How do you cover a protein surface where exposed isoleucines, a proline and several aromatic rings sit right beside charged side chains? That is the problem at this site on the mouse phospholipase A2 inhibitor and Ly6/PLAUR domain-containing protein.

The target sequence is: CPLTCEVCKGSGHTCSGKMKTCEDGKDACVVLVSESSTKGRKSVNTFKACMKYKDCYSGFVSTTMTPSDYMVSNAHCCQSDGCNSGSVPPPLNNRTENGLMCPSCIAPFQETCPGTQAARCVGRETHCIYFAGNVQAGIIHTKFATRGCATESACHTKAGAEVPSAFYLYFLRRADCLPAPYPPGRGE

The starting 74-residue minibinder is: NKLEEEAERLKEEMKAIAREALKDFPEIAKEYNKLADEAVEEWMKTREMSAEELAENFRRLAEMDADNLERMRQ

This is the structural model for those sequences.
């Protein structure tokens, strides 16, 4: 039986929309609340959709590229009809630096990213990510690459993943996630 | 015809969006011009979204990329 999920996007901590029958291969429903900053402009969005269960992580994720460019989210993934019709708590956004650092870059229109800058990790961000592939809005696709700090939970996302968001669909050809190295100058 | 005229107006609109959003990054703006042409040609074949939706999706991507490119310069 095909799965049905609520589908919507909206500003704030909730959204509601119609129930939709999921495409073949999409065997989960998701509800996700994110708080993000882009060049210091903050937003809160909620998003509900069908997705592949293997690409869906229930829980908290945090990623940071710069102090002004970050995203934190909470999500719930489930596999019964309409199971995403509720909401999740807003993510707790802890911006306190934790002493770890990762290579950092954001590269539109290409799948490589040199990482010549450094991100200072915050909160529970203990890993470095390097994600790349396509980003899609409607029928328009471009390449992207990004590196930065992330929580270990971001390692659930693997190469080959299709990751929806409020406005974009990400197709990841690269999804590297490795523990962040110890910071320079620490006692050996 | 009306469809061709609408398509040309839409291409011009989208290229103007890219030119403004990516004014500091002309090489990327040129790639966005190609993307606009390709997207409108695909839109003409499928018509699965309105012209307004296509342009808004294009604007979102161009503005996101402009923000990201500006961050990279820092």
């Amino acid at each position: 039986c095909p799965l049905t999920c609520e589908v919507c996007k909206g500003s704030g901590h909730t959204c509601s929309g119609k129930m939709k029958t999921c495409e073949d291969g999409k065997d989960a429903c998701v509800v996700l609340v994110s708080e993000s900053s882009t060049k210091g402009r903050k937003s809160v969005n909620t998003f509900k959709a069908c997705m592949k269960y293997k690409d869906c992580y229930s829980g908290f994720v945090s990623t940071t590229m710069t102090p002004s460019d970050y995203m934190v989210s909470n999500a719930h993934c489930c596999q019964s009809d309409g199971c995403n019709s509720g909401s999740v708590p807003p993510p707790l956004n802890n911006r306190t630096e934790n002493g770890l650092m990762c290579p950092s870059c954001i590269a539109p229109f290409q799948e490589t990213c040199p990482g010549t800058q450094a991100a200072r990790c915050v909160g529970r961000e203990t890993h470095c990510i390097y994600f790349a592939g396509n980003v899609q809005a409607g029928i328009i696709h471009t390449k992207f690459a990004t590196r930065g700090c992330a929580t270990e939970s971001a390692c659930h996302t693997k190469a080959g993943a299709e990751v929806p968001s409020a406005f974009y669909l990400y197709f990841l050809r690269r999804a590297d996630c490795l523990p962040a190295p110890y910071p320079p100058g620490r006692g050996e | 015809n009306k469809l061709e005229e609408e398509a040309e107006r839409l291409k011009e609109e989208m290229k103007a969006i890219a030119r403004e959003a990516l004014k500091d990054f002309p090489e990327i703006a040129k790639e966005y011009n190609k993307l606009a042409d390709e997207a409108v040609e695909e839109w003409m074949k499928t018509r699965e979204m309105s012209a307004e939706e296509l342009a808004e999706n294009f604007r979102r991507l161009a503005e996101m990329d402009a923000d990201n490119l500006e961050r990279m310069r820092q």

Every structure and binding outcome here is a computed prediction, not a measurement. The binder meets the target mainly through helix 3, with help from helix 2. Each design mutates the best binder so far, the incumbent, and the residues that a binder side chain touches always belong to the target.

The first design combines L61T and D67W on helix 3. Leu61 rests against target Val135, Ala137, Ile140 and Tyr168, while Asp67 forms salt bridges with Lys39 and Arg41. If tested, it is expected to come out far behind the incumbent. No reliable pose emerges, and losing either hydrophobic cover or charge pairing could be responsible.

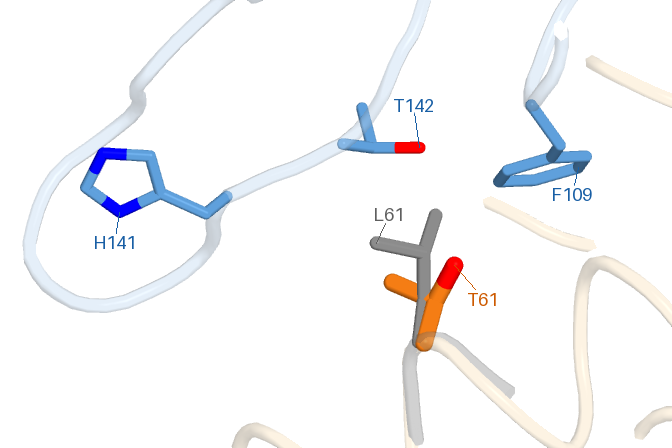
L61T with the earlier binder superimposed, showing the old side chain in gray, the new in orange, and target Phe109, His141 and Thr142 in blue. Each close-up shows one of several predicted models, with close polar atoms joined by dashes; some don't hold up in repeat predictions, and the text doesn't count them.

Next, D65I and D67Q replace Asp65, which touches target Pro108, and the salt-bridging Asp67. The pair is a large setback for predicted binding, with no trustworthy complex. Both designs so far remove Asp67, so its charge may matter, though neither isolates it.

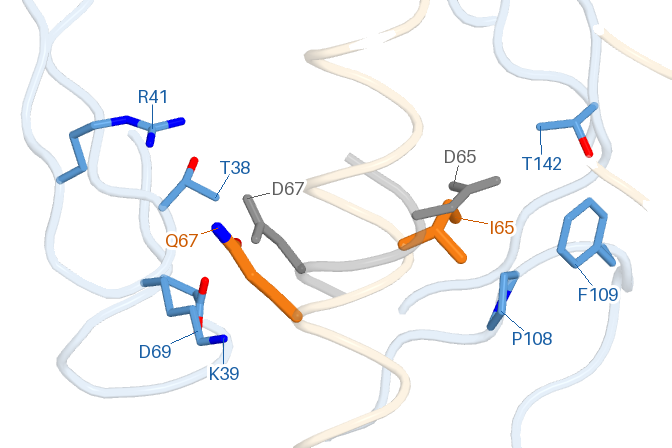
D67Q and D65I with target Lys39, Arg41, Pro108 and Phe109.

On helix 2, E31V and L35F change Glu31, which lies against target Phe109, and Leu35, which grazes His141 and Thr142. Together they sharply reduce predicted binding. The binder's placement becomes uncertain, so contacts cannot explain why.

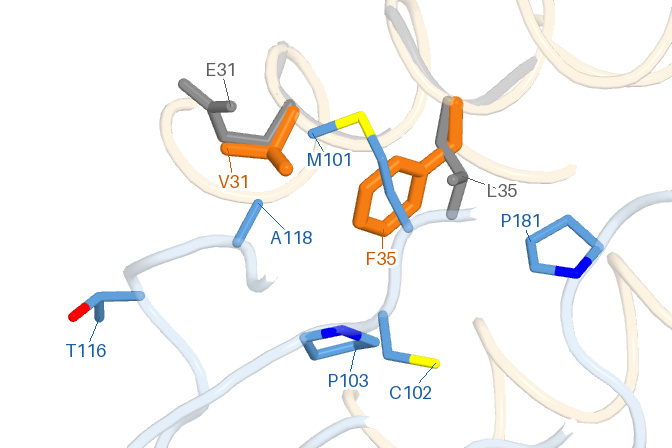
L35F and E31V with the earlier binder superimposed, alongside target Met101, Pro103, Thr116 and Pro181.

W43F and M64Y alter Trp43 on helix 2, just within reach of target Ile139, and Met64 on helix 3, which covers Val135 and Tyr168. Afterward, the binder is predicted to bind far more loosely. A rigid ring may fit poorly at 64, but without a dependable pose that is a guess.

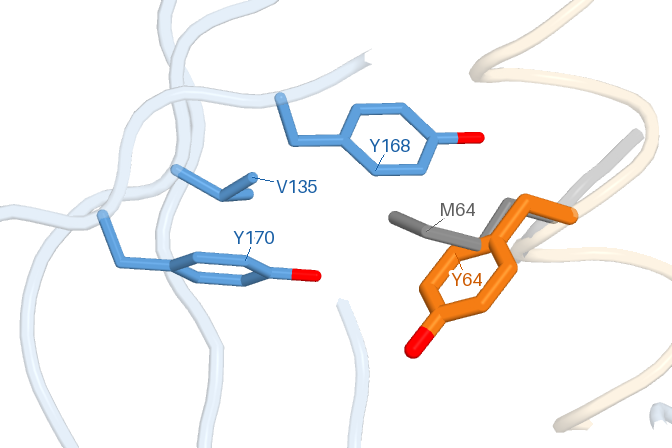
M64Y with target Val135, Tyr168 and Tyr170.

M49E and M64R change that same Met64 along with Met49, a loop residue touching target Gly138. This design is predicted to come out ahead and becomes the incumbent. Glu49 contacts Ile139 and hydrogen-bonds to its backbone, Arg64 lies against Tyr168, and binder Ile28 picks up Phe109. Either mutation could help: a carboxylate suits an exposed backbone NH, and arginine can lie along an aromatic ring while keeping its charge solvated.

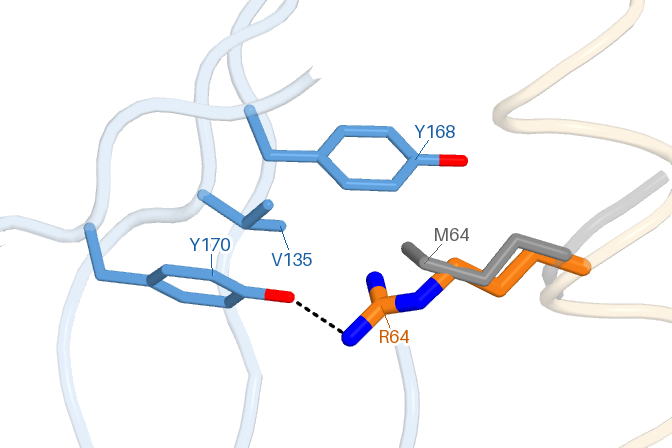
M64R with target Val135, Tyr168 and Tyr170.

D65E and M72Q, both on helix 3, replace Asp65 beside target Pro108 and Met72, which now only brushes Ile106, Ala107, Pro108 and Gln117. The change is about neutral for predicted binding and is not kept. Glu65 adds a hydrogen bond to the Phe109 backbone, Gln72 stays peripheral, and binder Glu70 pairs with Lys39. Contacts lost by binder Leu35 and Arg71 may offset those gains.

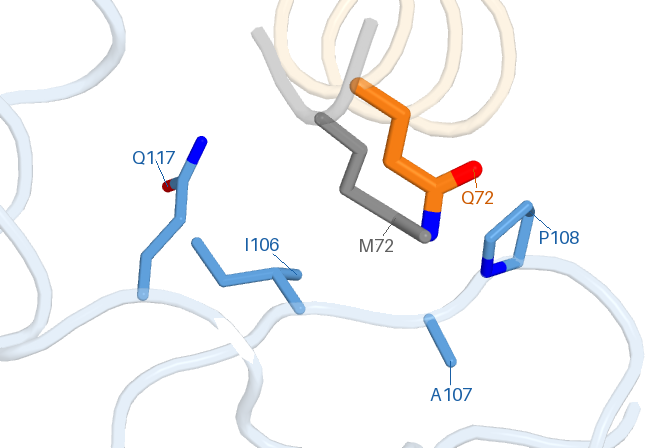
M72Q with target Ile106, Ala107, Pro108 and Gln117.

L35W and L61W enlarge Leu35, now against target Phe109, and Leu61, among Ala137, Ile140 and Tyr168. They greatly reduce predicted binding and leave no convincing pose. Plausibly, at least one indole is too bulky for the space a leucine fills.

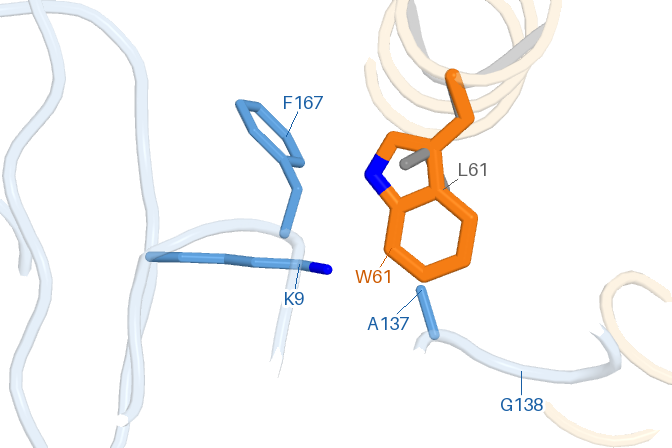
L61W with the earlier binder superimposed, alongside target Lys9, Ala137, Gly138 and Phe167.

L35M and R71W change the same Leu35 and, near the end of helix 3, Arg71, which touches target Lys39 and salt-bridges Asp69. The binder is now predicted to bind tighter, and both mutations carry forward. Met35 meets Thr142, while Trp71 spreads over Thr66, Ser104, Cys105, Ile106 and Gln117. This new packing on the target's strands may outweigh the salt bridges lost by binder residues 71 and 67.

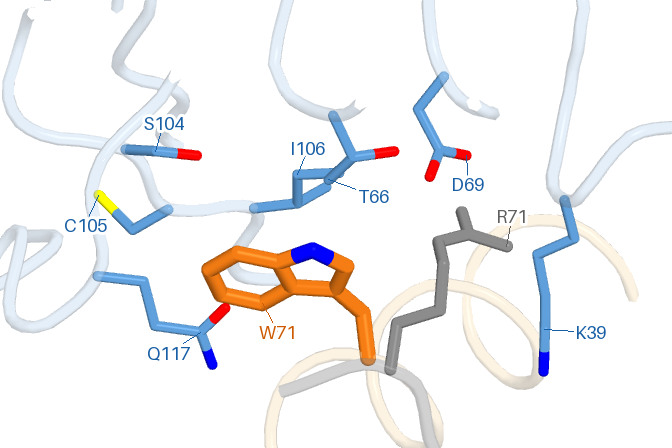
R71W with target Thr66, Asp69, Ser104, Cys105, Ile106 and Gln117.

E63D and R64M shorten Glu63, which has no steady target partner, and restore methionine where Arg64 now meets Val135 and Tyr168. In a test, this is expected to fall behind the incumbent. Met64 touches the same two residues, so local contacts do not explain the drop, though it is consistent with a preference for arginine.

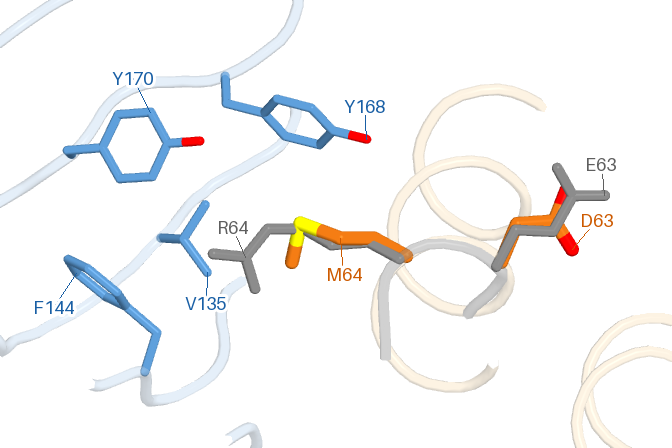
R64M and E63D with target Val135, Phe144, Tyr168 and Tyr170.

D24N and N57A affect Asp24, a loop residue without lasting target contact, and Asn57, on helix 3 against target Ala137. The combination is a setback for predicted binding. Ala57 still reaches Ala137, but binder Glu49 loses its hold on Ile139 and Arg60 its packing against Tyr168, which suggests a shift in how the binder sits.

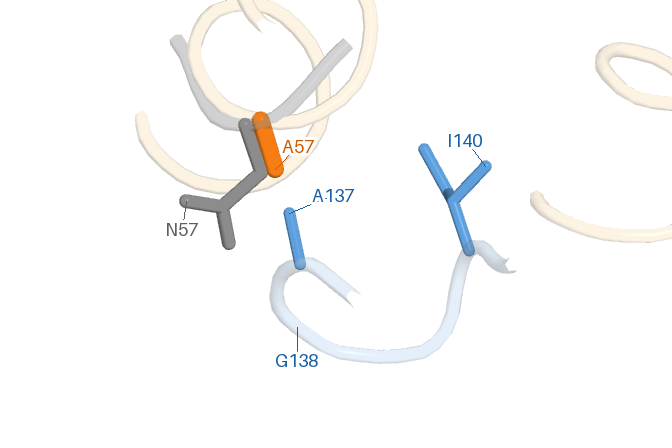
N57A with target Ala137, Gly138 and Ile140.

N68A and M72Q replace Asn68, against target Ile106 and Pro108, and Met72, currently against Ala107 and Pro108. They boost predicted binding, giving a new incumbent. Ala68 keeps Pro108, Gln72 only skims the surface, and binder Asp67 regains its salt bridge with Lys39. Since M72Q appeared earlier in a neutral pair, alanine is the likelier contributor, perhaps because it favors a helix and avoids pressing an amide against nonpolar groups.

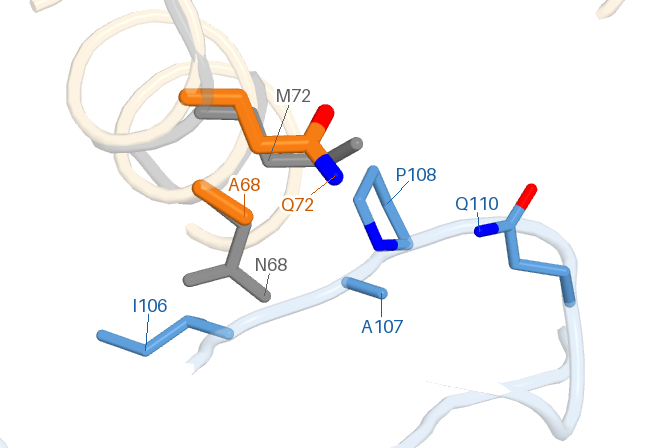
M72Q and N68A with target Ile106, Ala107, Pro108 and Gln110.

A39S and W71L change Ala39, on helix 2 at the fringe of target Ile139 and Ile140, and Trp71, on its broad patch around Ile106. The binder is predicted to bind about as before, so the incumbent stays. Ser39 remains marginal, Leu71 keeps Thr66 and Ile106, and binder Ala68 gains Ile106. Apparently a smaller hydrophobe can serve at 71 in this setting.

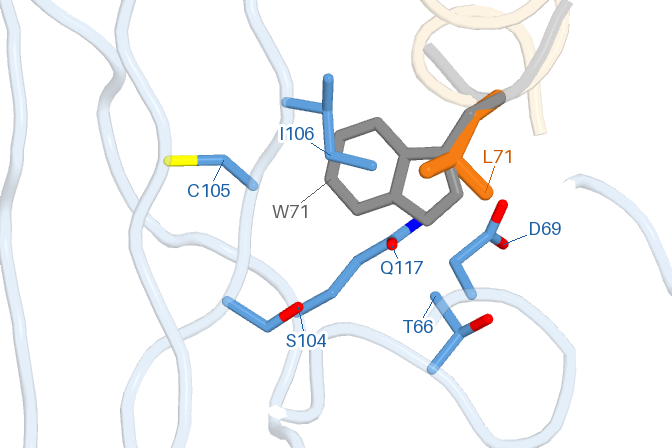
W71L with target Thr66, Ser104, Cys105, Ile106 and Gln117.

F58A and L69V trim two helix 3 residues, Phe58 on target Ile140 and Leu69 on Pro108. The prediction puts this design far behind the incumbent. Val69 retains Pro108, but Ala58 hardly reaches Ile140, and binder Leu54 and Leu61 lose some packing. Removal of the phenyl ring from this hydrophobic cluster seems the likelier cause.

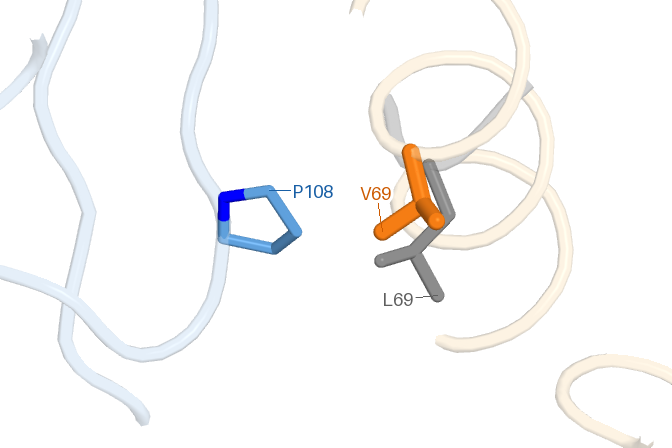
L69V with target Pro108.

M35L and W71L pair the same replacement of Trp71 with a change at Met35, now only loosely touching target Phe109 and Ile140 through Thr142. This is probably a setback for predicted binding, and it is not kept. Leu35 contacts Ile140, while Leu71 merely grazes Asp69 and Ile106. Leucine at 71 was tolerated alongside Met35, so its fit may depend on the rest of the interface.

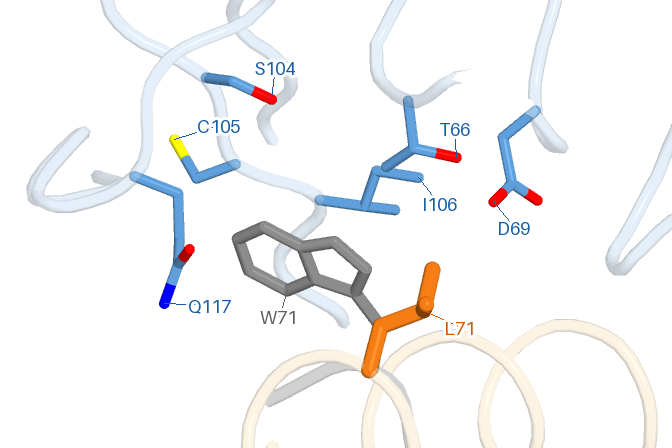
W71L with target Thr66, Asp69, Ile106 and Gln117.

L61I and W71R change Leu61, against target Val135, Ala137, Ile140 and Tyr168, and take Trp71 off the Ile106 patch. Predicted binding is essentially unaltered, and the incumbent stands. Ile61 keeps those partners and adds Thr142, while Arg71 touches Ile106 and salt-bridges Asp69. Charge pairing may substitute for ring packing, or the two mutations may offset each other.

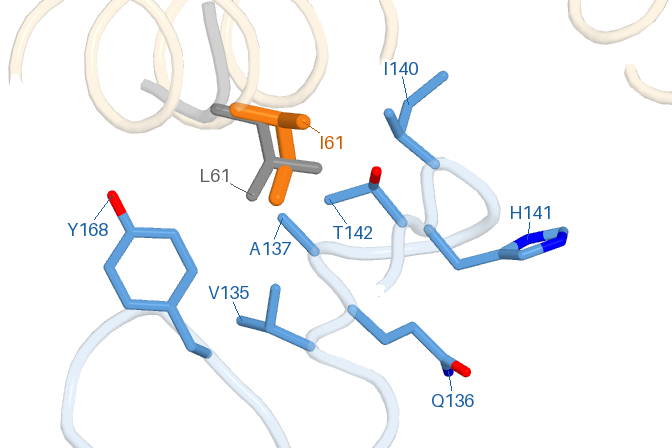
L61I with target Val135, Ala137, Ile140, Thr142 and Tyr168.

The best design overall carries L35M, M49E, M64R, N68A, R71W and M72Q. It has a confidently modelled interface and is predicted to bind far better than the start.

Its sequence is: NKLEEEAERLKEEMKAIAREALKDFPEIAKEYNKMADEAVEEWMKTREESAEELAENFRRLAERDADALEWQRQ

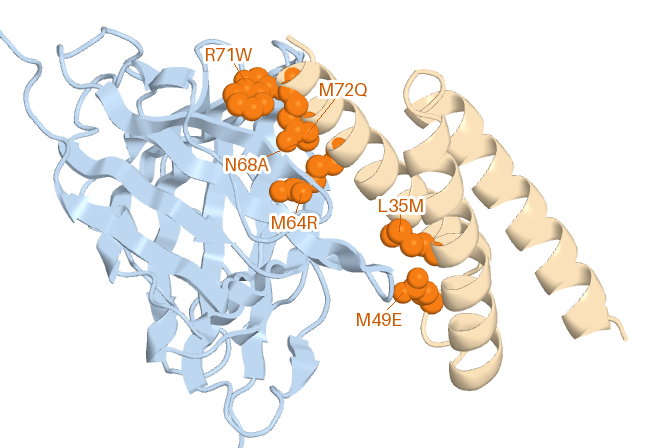
The whole final complex, with the target pale blue, the binder pale orange and side chains that differ from the start as orange spheres.

For this target, the predictions favor a hydrophobic center of binder Leu54, Phe58 and leucine or isoleucine at 61, gathered around target Ile140. Around it they favor Glu49 at target Ile139, Asn57 at Ala137, Arg60 and Arg64 along Tyr168, and Asp67 near Lys39. Binder Ile28 and Tyr32 cover target Phe109, and a small Ala68 suits Pro108. Position 71 is more permissive, accepting tryptophan or, in some combinations, leucine or arginine, while flexible methionine appears to suit 35.

The predictions argue against aromatic rings at binder position 35, threonine or tryptophan at 61, tyrosine at 64, cutting Asn57 or Phe58 back to alanine, and removing the charge at 67. Because every mutation comes with a partner, each of these single-position preferences remains an inference.